The difficulty with this site is that a binder must satisfy charged and polar groups that are already comfortable in water. The target, an AsnC/Lrp ligand binding domain-containing protein from Nitrososphaerota, presents acidic and basic helical side chains beside a loop with exposed backbone, and the binder was an antibody Fv. Every structure and binding outcome here was computed, and none was measured.

Target: MEKSSVTYAPPEAAFIMINCEMGYELSVEEELRNITGITEIERTIGNYDIVAKVEVQSVKTLRDIITFKIRRIKEVRSTTTLMCIDSTLPMIAQ

Starting Fv: VH: EVQLVESGGGLVKPGGSLKLSCAASGFTFSSFAMSWVRQTPEKRLELVAHILRSSDKAYYPDTVKGRFTISRDNAKNTLYLQMSSLKSEDTAMYYCTREILGKNALLYWGQGTTLTVSS VL: DIVMTQSHKFMSTSVGDRVSITCKASQDVNEFAAWYQQRPGQSPKLLIYSSNNRATGVPDRFTGSGSGTDFTFTISSVQAEDLAVYYCQQHYDTLYTFGGGTKLEIK

Numbering runs sequentially along each chain, rather than by an antibody scheme. Binder residues carry VH or VL, and unprefixed residues belong to the target. Initially, CDR-H2 faced the target helix bearing E30 and N34, CDR-H3 met the T36–G37 loop, and VL reached Q57 and the helix from K60 to K69. Each mutant was built on the best design so far, the incumbent, and compared with it.

VH L52Y/VL A55H was expected to help and became the incumbent. In CDR-H2, leucine had packed against E30 and N34. Tyrosine kept both, added packing on E31 and hydrogen-bonded to it, as suits a ring with a polar tip. VL 55, in CDR-L2, made no steady contact either way, so tyrosine was the likelier contributor, though it was not tested alone.

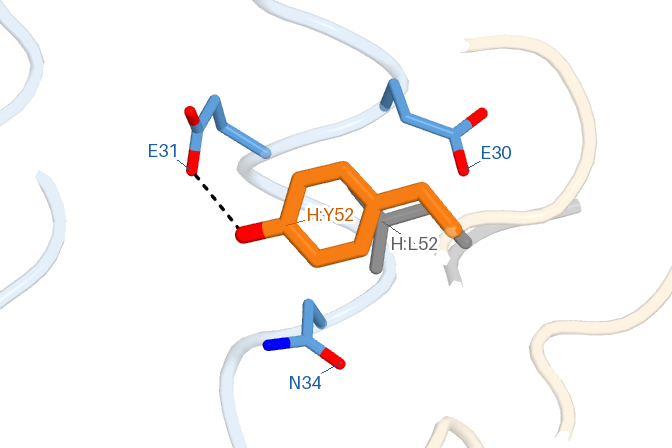
VH L52Y beside E30, E31 and N34, with the old side chain gray, the new one orange and target residues blue. Throughout, dashed lines are the polar contacts of just the one model drawn; the text goes by what most predictions agree on, which may be fewer bonds.

VH R53H/VL N30D was expected to make little difference and was dropped. In CDR-H2, histidine kept arginine's packing but lost its salt bridges to E29 and E30, along with an awkward proximity to positive R33. In CDR-L1, aspartate gained a salt bridge to K60 but traded a hydrogen bond with D64 for a like-charge approach. Gains and losses may have cancelled.

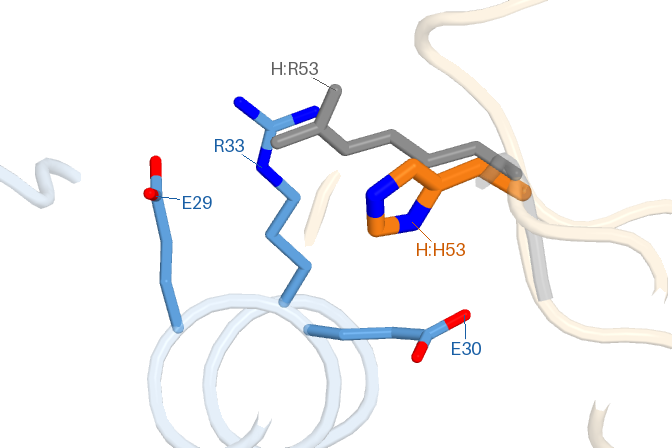
VH R53H with E29, E30 and R33.

VL F32I, in CDR-L1, was expected to hurt badly. Phenylalanine had spanned T36, G37, T61 and I65, linking the target's loop to a helix. Isoleucine reached only T36, suggesting that a shorter, branched side chain could not replace the ring.

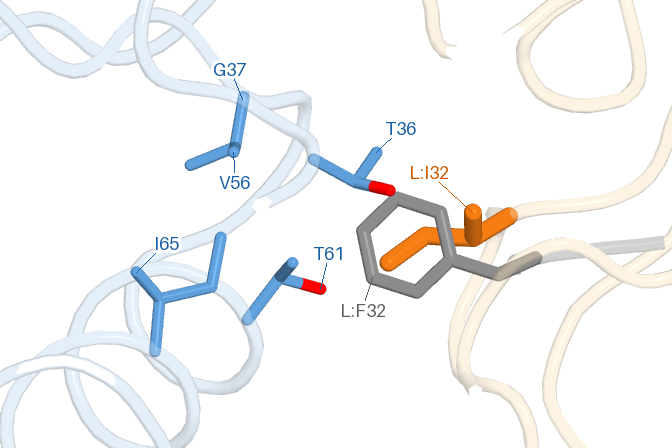
VL F32I with T36, G37, V56, T61 and I65.

With VL F32L, the swap was likewise expected to hurt a great deal. Leucine retained only T36, the pose shifted, and hydrogen bonds from VH Y52 to E31 and VL S50 to Q57 disappeared. Greasiness alone was apparently insufficient.

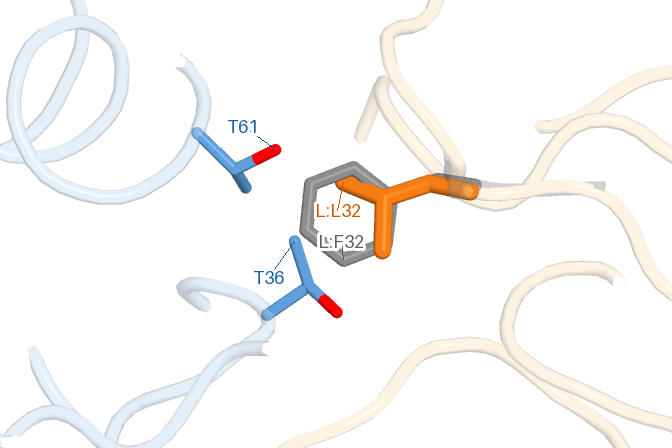
VL F32L near T36 and T61, with the old binder laid onto the new pose.

VL F32W/D93N was expected to hurt. Tryptophan kept T36, G37 and T61 and exchanged I65 for V56 as the pose shifted. VL 93, in CDR-L3, only grazed K69 before and after. The larger ring may have fitted less well, although the lost charge could also have mattered.

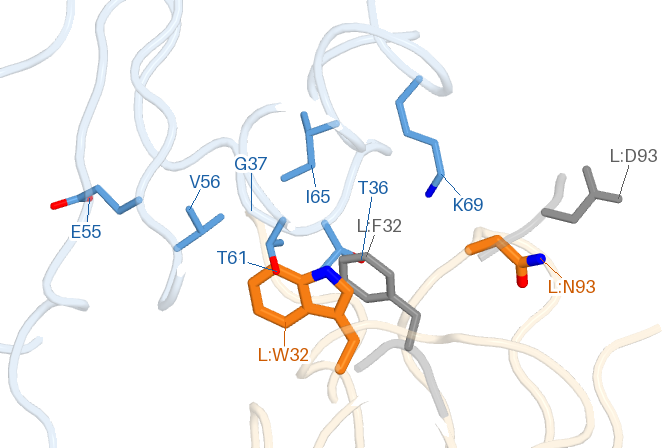
VL F32W/D93N with T36, G37, V56, T61, I65 and K69.

VH S54H/K103D was expected to hurt severely. In CDR-H2, histidine lost serine's faint contact with E30. In CDR-H3, lysine had brushed T36, while aspartate brushed T36 and T61. The Fv took a different pose, which these marginal contacts did not explain.

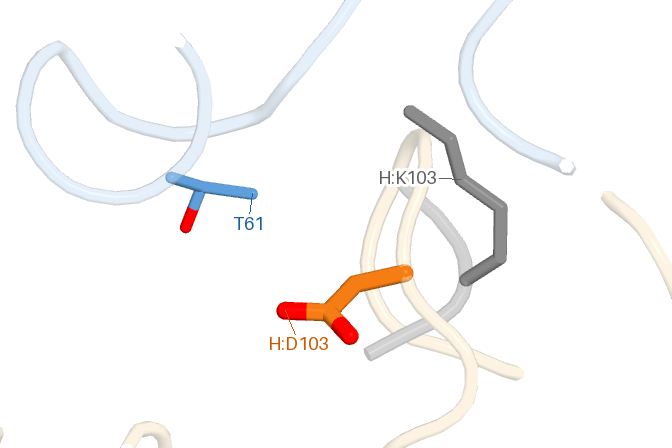
VH K103D near T61, with the old binder laid onto the new pose.

VL F32L/N52A was expected to hurt greatly. It removed the phenylalanine ring and the CDR-L2 amide that had hydrogen-bonded to Q57, and no reliable pose emerged. Since VL F32L had already fared badly alone, the alanine's share was unclear.

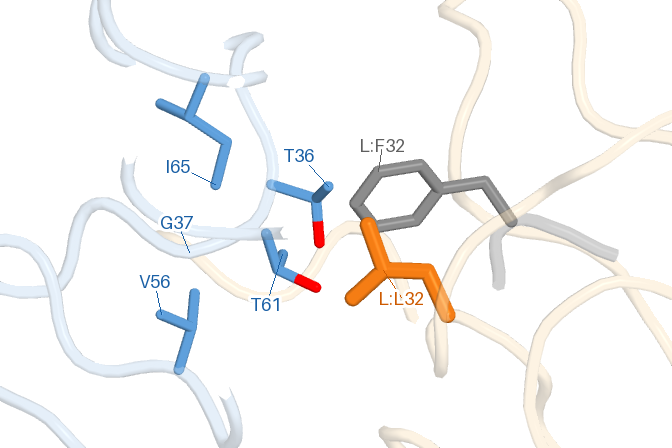
VL F32L with T36, G37, V56, T61 and I65.

VH K103R/VL N53G was expected to neither help nor hurt, so the incumbent stayed. Where lysine had skimmed T36, arginine bonded to it through its own backbone and also hydrogen-bonded to the backbone of E55. VL 53, in CDR-L2, went from grazing Q57 to grazing Y8. The pose shifted and VH R53 lost its packing on E30, perhaps offsetting the new bonds.

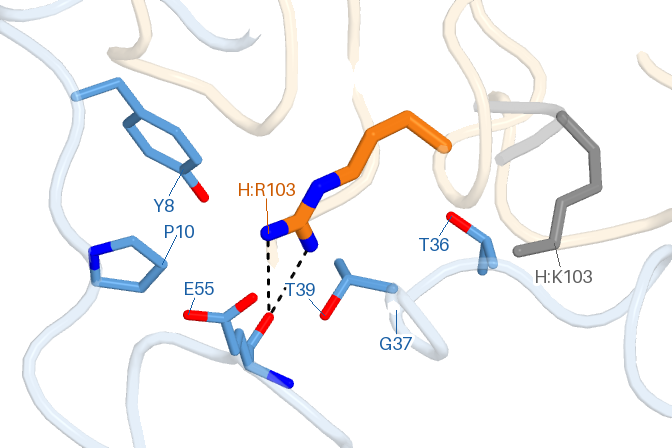
VH K103R with T36, G37, T39 and E55, with the old binder laid onto the new pose.

Little change was expected from VH S54T/VL T94L, which was not kept. Threonine at VH 54 touched E30 as lightly as serine had. In CDR-L3, leucine replaced a hydrogen bond to N34 with packing against it, possibly an even trade.

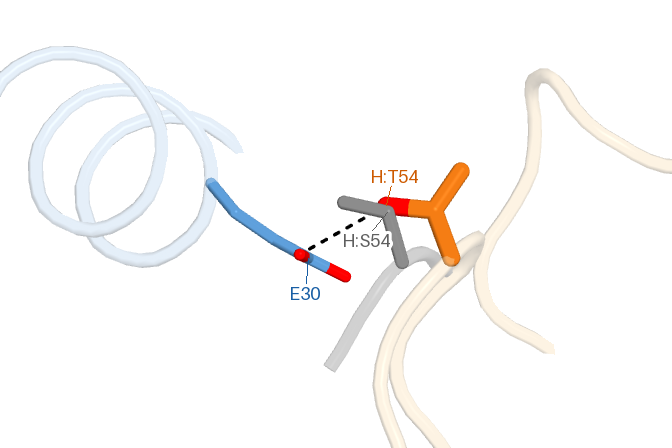
VH S54T beside E30.

VH D56S/VL Y92L was expected to help and took over as incumbent. The CDR-H2 aspartate had made no steady contact, whereas serine hydrogen-bonded to E30, although VH R53 lost its salt bridge and packing there. In CDR-L3, leucine kept tyrosine's packing on K69; the backbone hydrogen bond to K69 vanished but returned in later models. Removing a negative charge near an acidic helix plausibly helped, but neither swap was isolated.

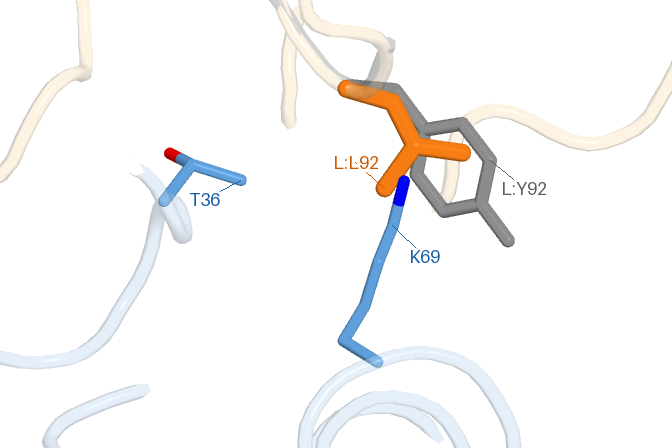
VL Y92L with T36 and K69.

VL S50Y/N52T, both in CDR-L2, was expected to hurt. Both positions kept their hydrogen bonds to Q57, and tyrosine added one to the backbone of G37. However, VH G102 lost its backbone-to-backbone bond with G37, so the tyrosine may have displaced a better partner.

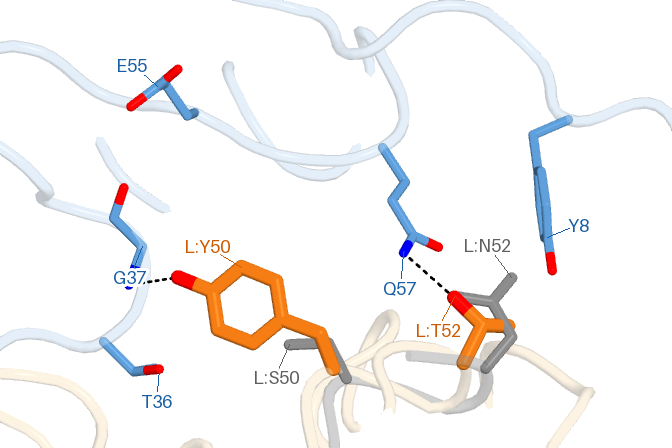
VL S50Y/N52T with Y8, T36, G37, E55 and Q57.

VH K103Y was expected to help, and this single swap became the incumbent. Lysine had offered only a backbone hydrogen bond to T36. Tyrosine gave that up, packed against G37 and T39, and hydrogen-bonded to the backbone of E55. Arginine had also reached E55 without a net gain in its double mutant, which suggested that the ring's packing mattered.

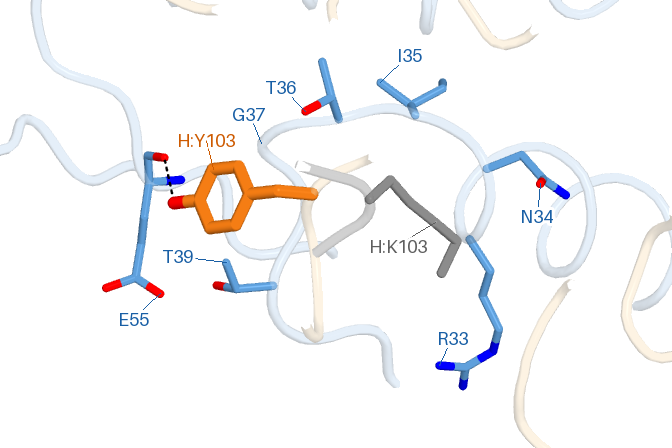
VH K103Y with T36, G37, T39 and E55.

VH L107A/VL L92W was expected to leave binding about level and was set aside. VH 107, in CDR-H3, had no steady contact in either form. Tryptophan kept leucine's K69 contacts and added packing on D64 and I65, but VL D93 lost a salt bridge to K69. Extra contact did not guarantee improvement.

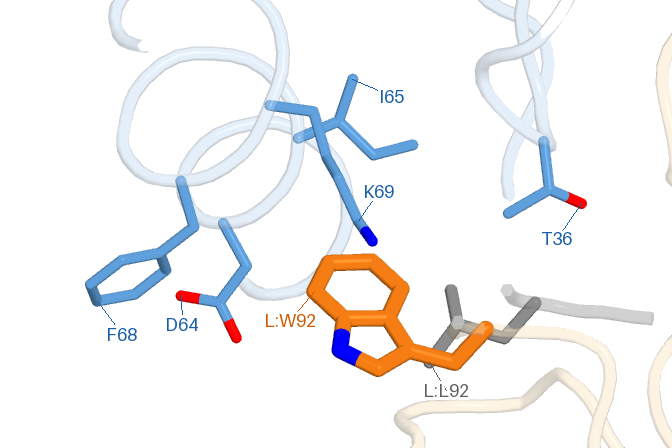
VL L92W with T36, D64, I65, F68 and K69.

On its own, VL N30V was expected to hurt sharply. Asparagine had packed on T61 and hydrogen-bonded to D64. Valine, which has no polar side-chain group, ended up against F68 in a different pose. Since aspartate had been tolerated in its double mutant, a small polar residue seemed to suit this spot.

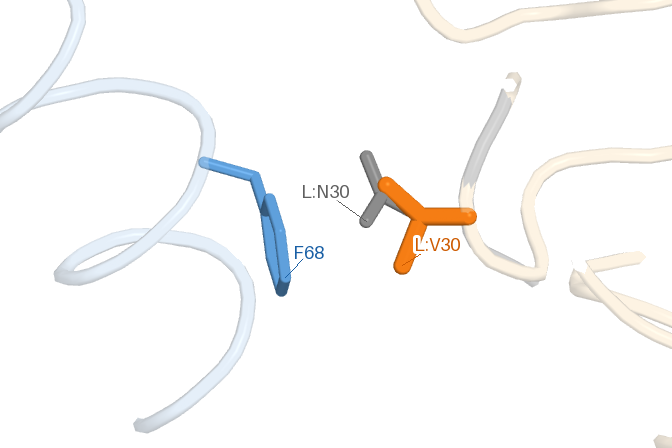
VL N30V near F68, with the old binder laid onto the new pose.

VL F32Q/N52D was expected to hurt heavily. The pose changed, with glutamine lying on F68 instead of covering T36 and T61, and aspartate losing asparagine's bond to Q57. This matched the other losses of VL F32, though the added charge may have contributed.

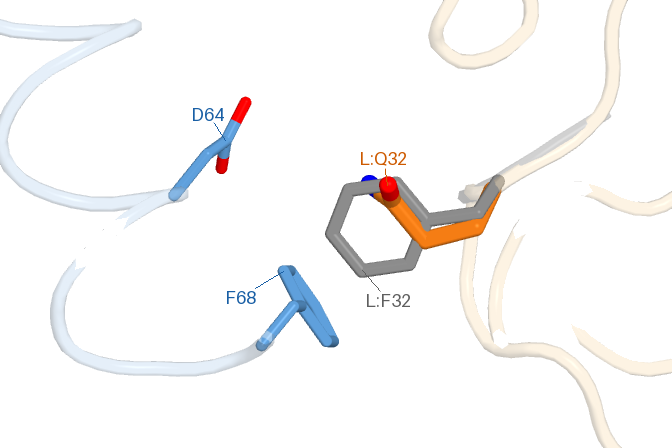
VL F32Q near D64 and F68, with the old binder laid onto the new pose.

VH Y52H/VL N30H was expected to hurt. The VH histidine still packed on E30 and E31 and hydrogen-bonded to N34, but lost tyrosine's bond to E31 and its packing on N34. The VL histidine kept the T61 and D64 contacts, while neighbouring VL E31 lost its packing on T61. Shorter reach in VH or crowding in VL could have been responsible.

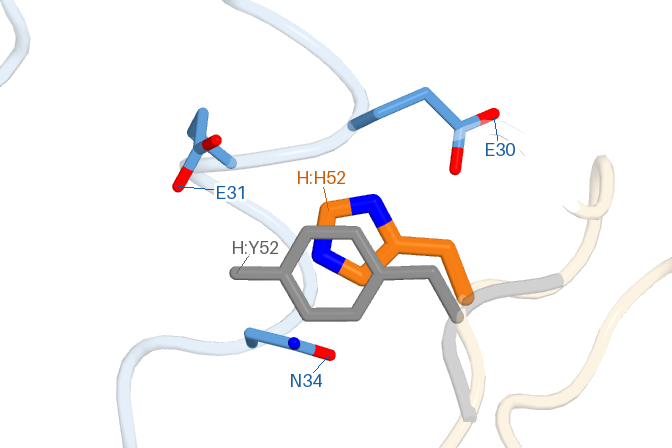
VH Y52H with E30, E31 and N34.

The best design overall carried VH L52Y/D56S/K103Y and VL A55H/Y92L. It was predicted to bind far better than the start, with a confidently modelled interface.

Final Fv: VH: EVQLVESGGGLVKPGGSLKLSCAASGFTFSSFAMSWVRQTPEKRLELVAHIYRSSSKAYYPDTVKGRFTISRDNAKNTLYLQMSSLKSEDTAMYYCTREILGYNALLYWGQGTTLTVSS VL: DIVMTQSHKFMSTSVGDRVSITCKASQDVNEFAAWYQQRPGQSPKLLIYSSNNRHTGVPDRFTGSGSGTDFTFTISSVQAEDLAVYYCQQHLDTLYTFGGGTKLEIK

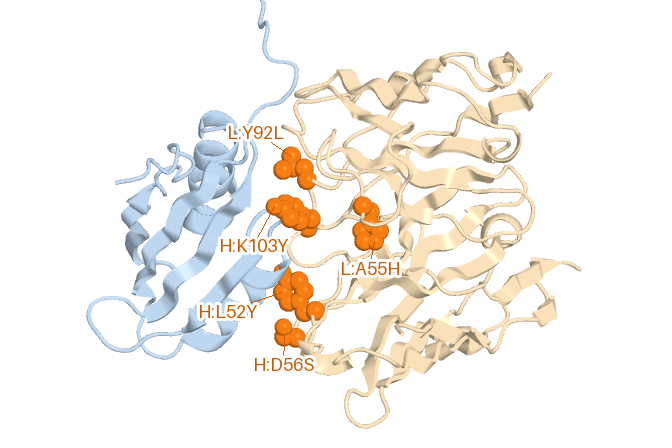
The final complex, with the target pale blue, the binder pale orange and side chains changed from the start as orange spheres.

The predictions favored phenylalanine at VL 32 over T36 and T61, a small polar residue at VL 30 beside D64, and tyrosine at VH 103, packing on G37 and T39 while bonding to the backbone of E55. With less certainty, because the swaps came in pairs, they favored tyrosine at VH 52 against E30, E31 and N34, serine at VH 56, and leucine at VL 92 against K69. Salt bridges from VH R53 to E29, VH K57 to E31, VL D28 to K60 and VL D93 to K69 completed the modelled interface, along with hydrogen bonds from CDR-L2 to Q57. The predictions argued against replacing VL F32, putting valine at VL 30, or adding bulk at VL 50 that might disturb the backbone pairing of VH G102 with G37.